# Side-chain choices in a minibinder against a YCII-related domain

The target is a YCII-related domain-containing protein from the Terrabacteria group, possibly a single domain of it. Its site combines a helix face with neighbouring strands and a loop tryptophan, offering aromatic surface among charged and polar groups.

Target sequence: MKYVLLFVETEQFADDLEAMSQSERDRAYQRVGEWFATHGDKIRSHRKLQEPGTATTVRMEGGDPVVTDGPFVEGKEVVSGFAEIEVADLDEALRVAKDWPGCPVVEIRPVE

Starting binder, 84 residues: LPSEGPLTKDQALKFLTKVYVLLKNEKYDEGYQEVKDAAGSLTEENRKVFQKFFKSFLLFLEFYFDSNPKVQQAMKDMKELVLN

Co-folded model of the target and the binder:
Amino acid sequence: MKYVLLFVETEQFADDLEAMSQSERDRAYQRVGEWFATHGDKIRSHRKLQEPGTATTVRMEGGDPVVTDGPFVEGKEVVSGFAEIEVADLDEALRVAKDWPGCPVVEIRPVE
Amino acid sequence: LPSEGPLTKDQALKFLTKVYVLLKNEKYDEGYQEVKDAAGSLTEENRKVFQKFFKSFLLFLEFYFDSNPKVQQAMKDMKELVLN
Repeated sequence: MKYVLLFVETEQFADDLEAMSQSERDRAYQRVGEWFATHGDKIRSHRKLQEPGTATTVRMEGGDPVVTDGPFVEGKEVVSGFAEIEVADLDEALRVAKDWPGCPVVEIRPVE
Repeated sequence: LPSEGPLTKDQALKFLTKVYVLLKNEKYDEGYQEVKDAAGSLTEENRKVFQKFFKSFLLFLEFYFDSNPKVQQAMKDMKELVLN
């Protein structure tokens, strides 16, 4: 079964990252490396996204397309990346997501 | 990396984190040389274990450095060294 993990960052998480020393950041990256070592064979695709300020939004609502700068929803929680995983079931998807050390929130979305 | 006994997960990840730090600090030649020396010093069995963690390390680098062409070139060079 395929799921998409949406990695979600908060304002507090961005502040916490900015406050980290270099050695704290290196240890945090090592923990993410461990996650890829444990779950990498389940990953079918993945990307880290740029900041939401780099987004461009197109709205097709009822008329001519409207293009605006920024993400489609401006909120305190922002998608920062994704991974498509192939696992047996939701219980395995939950184990994969719970192990993720790279952000405070992970949304699990079934594919198809 | 150990020249004797089995290569552990922790040893492989610690080594690859060192390589990551070198790449992040734009020390691409030093990162490549560390990988080359490690690959040349491992037993055949430990080389297979290292290759497994190295594949996961490439996923990690791709996730964080996809838009950095110098890191991507270093990844390509190290991949040819370790996996080929």

All structures and outcomes here are computed predictions, plausible but not verified by measurement. Each mutant is compared with the parent, meaning the best design so far, and replacements are always in the binder.

## Helix 3 against the target helix and strands

The predicted effect of Ser56 to Trp is weaker target engagement than in the parent. Ser56, on binder helix 3, hydrogen-bonds to the backbone of target Phe36 and rests against Ala37. The mutant has no reliable bound model, but a rigid indole may be hard to fit so close to the target helix.

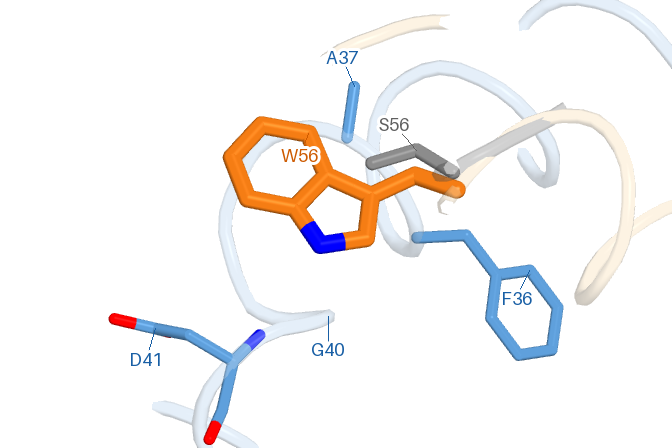
Binder Ser56 to Trp near target Phe36, Ala37, Gly40 and Asp41, with the old side chain gray, the new one orange and target residues blue. Throughout, dashed lines are the polar contacts of just the one model drawn; the text follows the consensus of the predictions, so the two can differ.

With Ser56 to Glu, the binder is predicted to bind far more weakly than the parent. Again the complex is uncertain. A carboxylate cannot donate serine's hydrogen bond, and it may be repelled by nearby target Asp41.

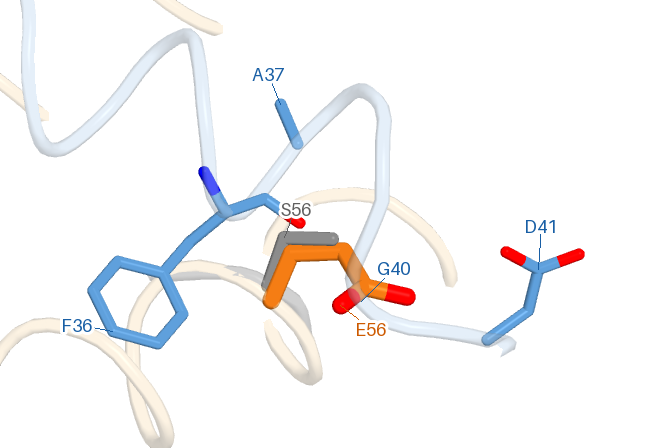
Binder Ser56 to Glu near target Phe36, Ala37, Gly40 and Asp41.

Given Ser56 to Gln together with Phe63 to Tyr, the mutant is expected to roughly equal the parent. Gln56 loses the hydrogen bond but lies against target Ala37 and Gly40, so a flexible, neutral side chain apparently finds room. Tyr63 keeps phenylalanine's target partners: Phe7, Phe36, His46, Arg47, Lys48 and Trp100. Neither replacement is kept.

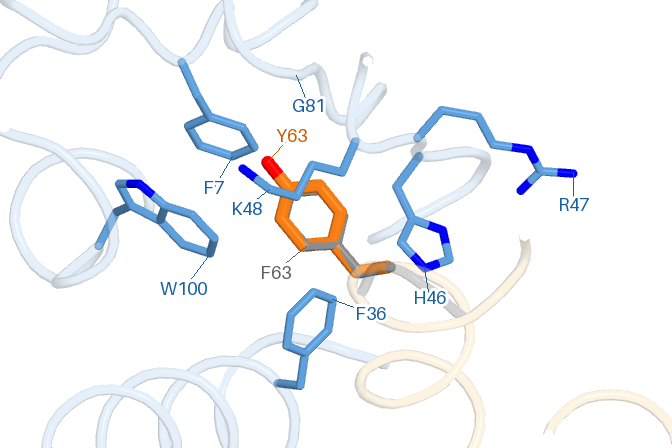
Binder Phe63 to Tyr among target Phe7, Phe36, His46, Arg47, Lys48 and Trp100.

## Helix 1 near target Tyr29

Lys24 to Glu improves predicted engagement and is carried forward. Lys24, on helix 1, only grazes target Gln22, Asp26 and Tyr29, and Glu24 just brushes Tyr29. These contacts explain little, though removing a positive charge may suit the local electrostatics.

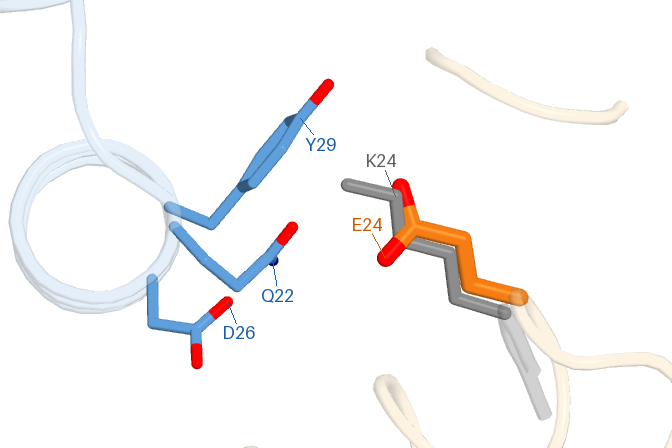
Binder Lys24 to Glu near target Gln22, Asp26 and Tyr29.

## The strand-facing end of helix 3

The Glu62 to Leu mutant is modelled as a weaker binder than the parent. Both side chains touch target His46, but leucine loses the salt bridge to Arg47, and this spot probably prefers a polar group. A new hydrogen bond from binder Asp10 to target Gln30 does not appear to compensate.

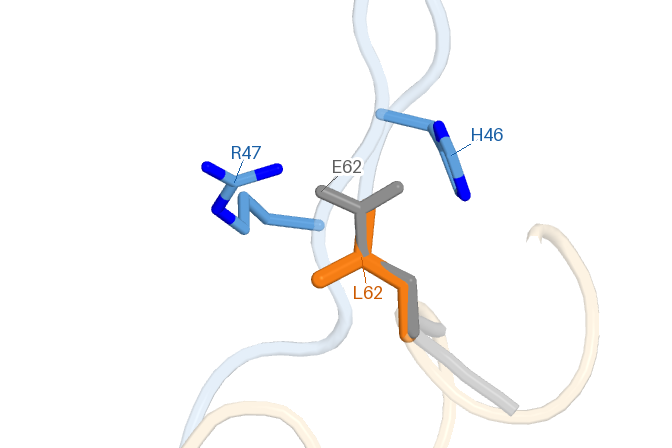
Binder Glu62 to Leu beside target His46 and Arg47.

Given Phe63 to Glu, binding is expected to fall far short of the parent's, and no dependable bound arrangement emerges. The phenyl ring normally sits among target Phe7, Phe36 and Trp100, where a charge would likely shed water with little in return.

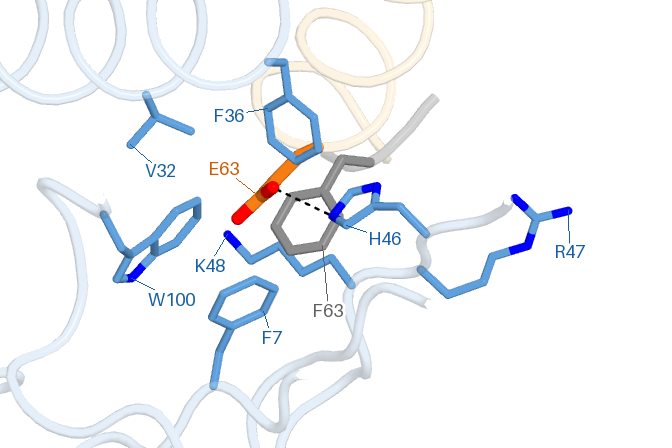
Binder Phe63 to Glu among target Phe7, Phe36, His46 and Trp100.

## Along the target helix

Lys9 to Asn leaves predicted engagement comparable to the parent's and is not kept. In this parent, Lys9 on helix 1 only skims target Glu34 and Thr38, so there seems little to lose. Asn9 makes no lasting contact, while binder Asp10 gains a hydrogen bond to target Gln30.

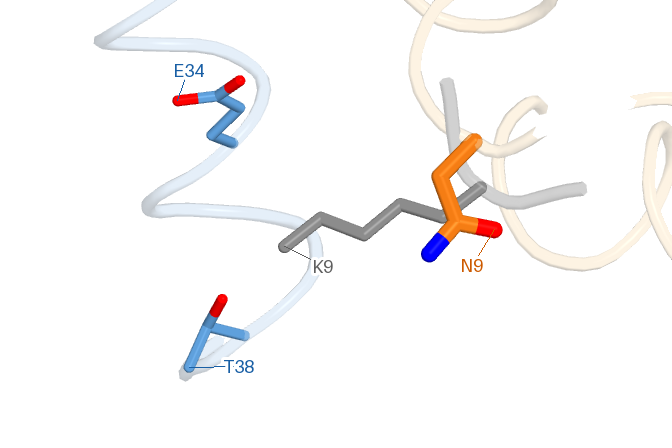
Binder Lys9 to Asn near target Glu34 and Thr38.

With Ser56 to Ala, the binder is predicted to bind more strongly and becomes the parent. Alanine gives up the hydrogen bond to the target backbone but stays against Phe36 and Ala37. Perhaps that bond does not repay the cost of taking a hydroxyl out of water.

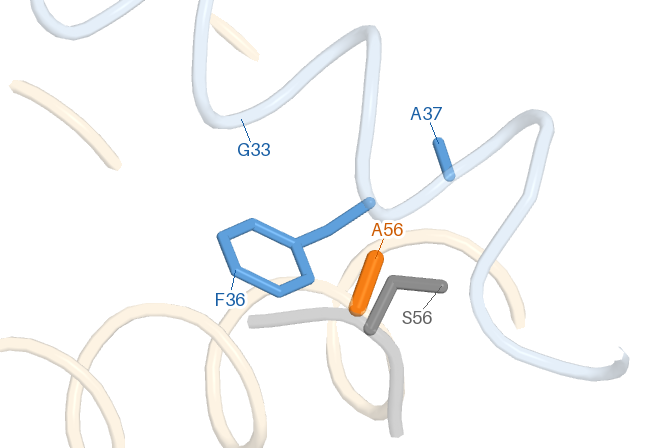
Binder Ser56 to Ala facing target Gly33, Phe36 and Ala37.

Given Glu24 to Phe, the mutant is expected to fall short of the parent. Glu24 now hydrogen-bonds to target Tyr29, whereas phenylalanine finds no stable partner, suggesting that a hydrogen-bond acceptor is more useful here than a ring. Binder Tyr64 gains contact with target Tyr29, but binder Thr17 and Asp66 lose their packing against target Asp26 and Arg47, respectively.

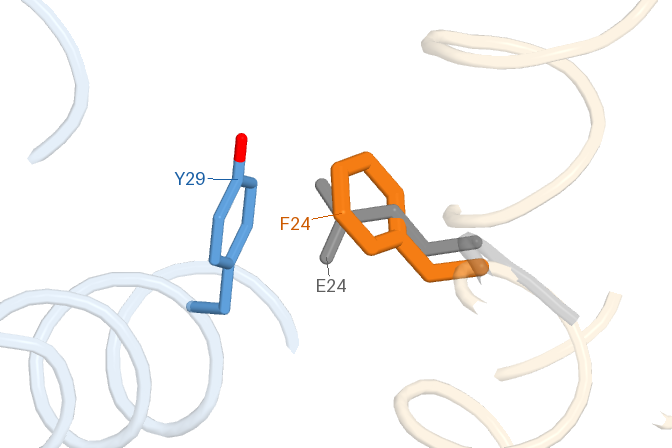
Binder Glu24 to Phe beside target Tyr29.

## Around target Phe36 and His46

The computed effect of Glu62 to Gln is about neutral, so glutamate stays. In this parent's model, Glu62 leans on target His46 without a salt bridge, and glutamine does the same. Alongside the leucine result, this suggests that polarity matters more than charge.

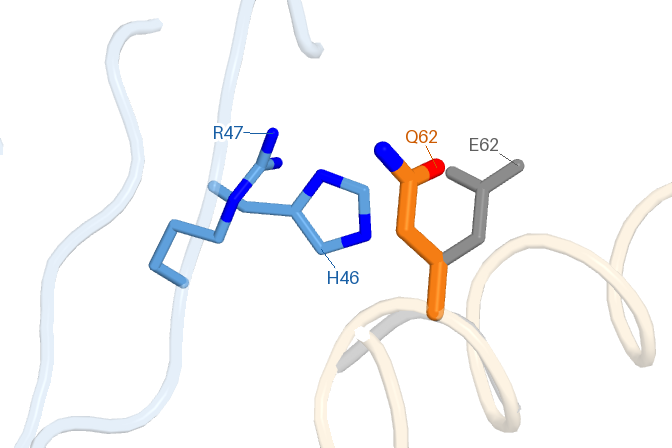
Binder Glu62 to Gln beside target His46 and Arg47.

The mutant combining Lys9 to Asn and Ala56 to Val is predicted to bind far more weakly. Asn9 loses the salt bridge that Lys9 makes to target Glu34 in this parent, and binder Asp10 comes close to that like-charged residue. Val56 still touches target Phe36 and Ala37, but binder Phe53 loses contact with Ala37. Valine's branching may wedge the helices apart, though the two replacements cannot be separated here.

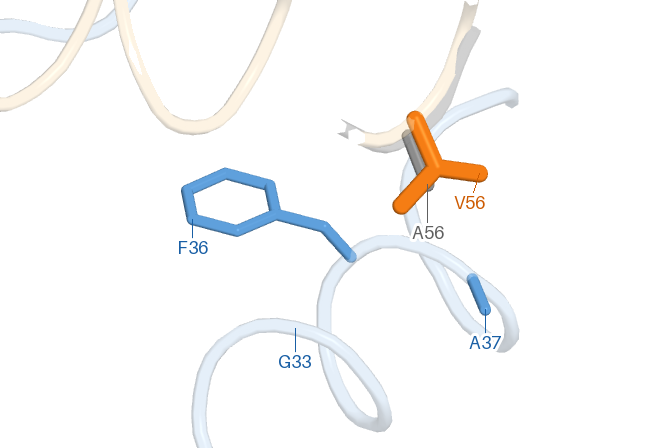
Binder Ala56 to Val facing target Gly33, Phe36 and Ala37.

Given Leu59 to Asp, expected binding falls far below the parent's. Leu59, on helix 3, covers target Phe36, Gly40 and His46, and its backbone hydrogen-bonds to His46. Aspartate touches Phe36 and hydrogen-bonds to His46, but covers less and probably pays for a partly buried charge. Binder Lys9, Glu24 and Asp66 also lose interactions with the target.

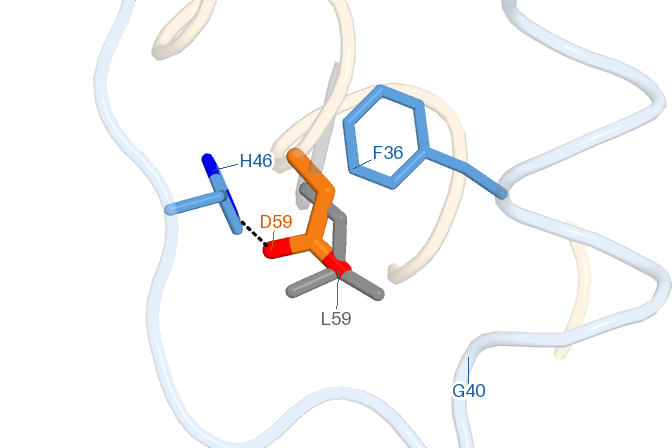
Binder Leu59 to Asp against target Phe36, Gly40 and His46.

Phe63 to Tyr alone gives predicted engagement comparable to the parent's and is not kept. The ring meets the same target residues, although a backbone-to-backbone hydrogen bond with target Lys48 disappears. The pocket seems to accept either ring without rewarding the hydroxyl.

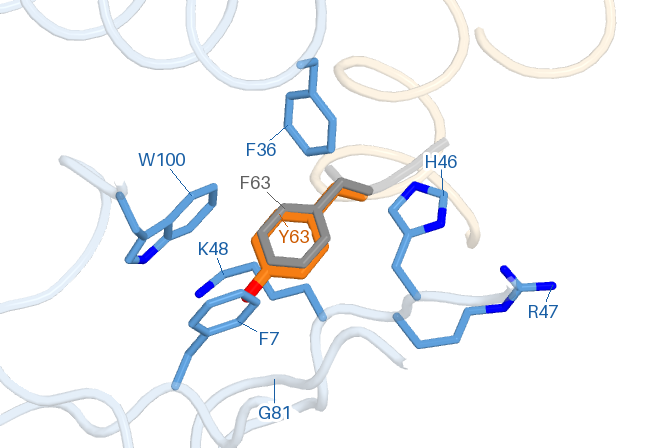
Binder Phe63 to Tyr among target Phe7, Phe36, Lys48 and Trp100.

With Phe60 to Met, the binder is predicted to bind far more strongly and becomes the parent. Both side chains reach from helix 3 to target Tyr29, Val32 and Phe36, and binder Glu24 adds packing against Tyr29. Such similar contacts hardly explain so large a gain. Flexible methionine may follow this hydrophobic surface more closely than a rigid ring can.

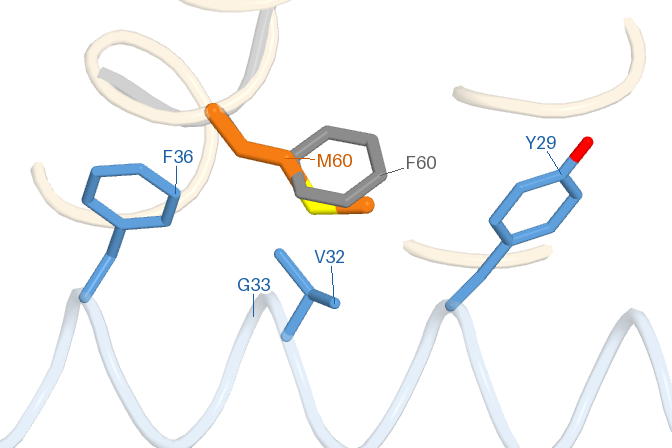
Binder Phe60 to Met against target Tyr29, Val32, Gly33 and Phe36.

Given Leu59 to Asp in this new parent, binding is again expected to fall far short. Aspartate keeps contact with target Phe36 and hydrogen-bonds to His46 but leaves Gly40, while binder Asp10 loses a hydrogen bond to target Gln30. The repeat supports a need for nonpolar packing at position 59.

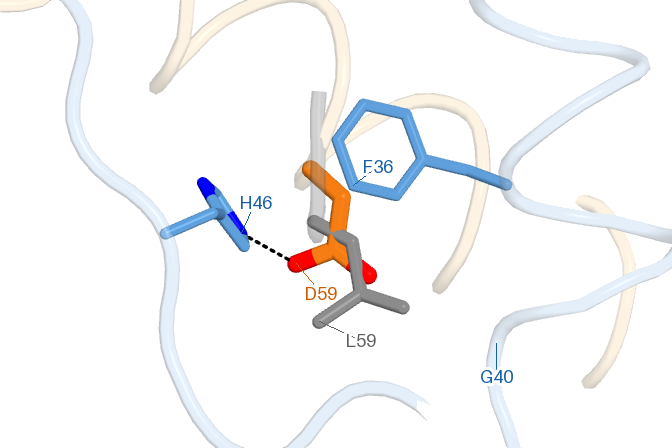
Binder Leu59 to Asp beside target Phe36, Gly40 and His46.

## Helix 3 and the adjoining loop

Ala56 to Gly with Asp66 to Gly improves predicted engagement, and both are carried forward. Gly56 only brushes target Phe36 and Ala37, where alanine sits against them. In the loop, Gly66 gives up aspartate's packing and salt bridge with target Arg47. On helix 1, Lys9 gains packing against target Glu34 and Thr17 against target Tyr29 and Gln30, while binder Asp10 loses its hydrogen bond to Gln30. The binder may settle differently against the target helix, but neither glycine can be credited alone.

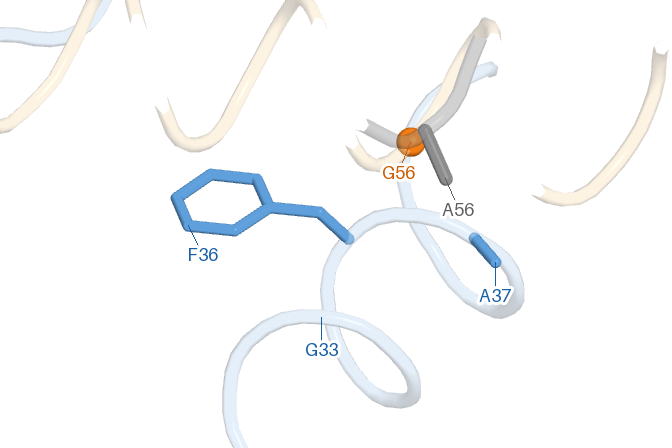
Binder Ala56 to Gly facing target Gly33, Phe36 and Ala37.

The Tyr64 to Trp mutant is predicted to bind about as strongly as the parent, so tyrosine stays. Both rings touch target Val32 and Lys48. Tryptophan also reaches target Trp100, and binder Leu13 picks up target Gly33, but the added contact brings no evident benefit.

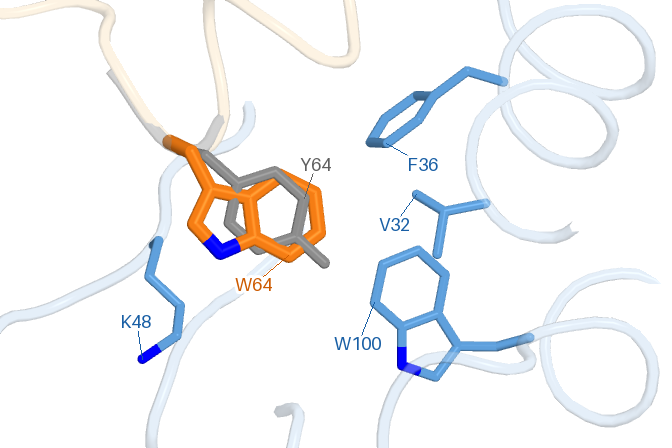
Binder Tyr64 to Trp near target Val32, Phe36, Lys48 and Trp100.

## The whole interface

The best design carries Lys24 to Glu, Ser56 to Gly (by way of Ala), Phe60 to Met and Asp66 to Gly. It is predicted to bind far better than the start, with a confidently modelled interface.

Final sequence: LPSEGPLTKDQALKFLTKVYVLLENEKYDEGYQEVKDAAGSLTEENRKVFQKFFKGFLLMLEFYFGSNPKVQQAMKDMKELVLN

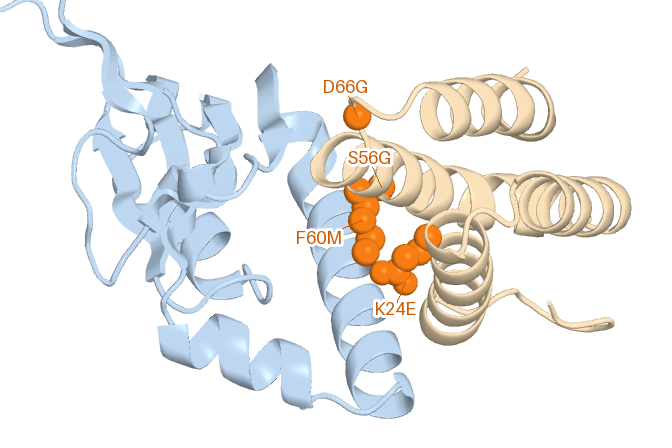
The final complex, with the target pale blue, the binder pale orange and side chains that differ from the start as orange spheres.

The predictions favor a hydrophobic core on binder helix 3: leucine at 59 over target Phe36 and Gly40, methionine at 60 against target Tyr29, Val32 and Phe36, and phenylalanine or tyrosine at 63 beside target Phe7 and Trp100. Either tyrosine or tryptophan serves at 64. Position 56 does best when small, as alanine or as glycine paired with Gly66, although glutamine appears tolerated.

Around that core, they favor glutamate at 24 next to target Tyr29 and a polar residue at 62 beside target His46 and Arg47, with binder helix 1 lying along the target helix. They disfavor acidic side chains at 56, 59 and 63, tryptophan and possibly valine at 56, phenylalanine at 24 and leucine at 62.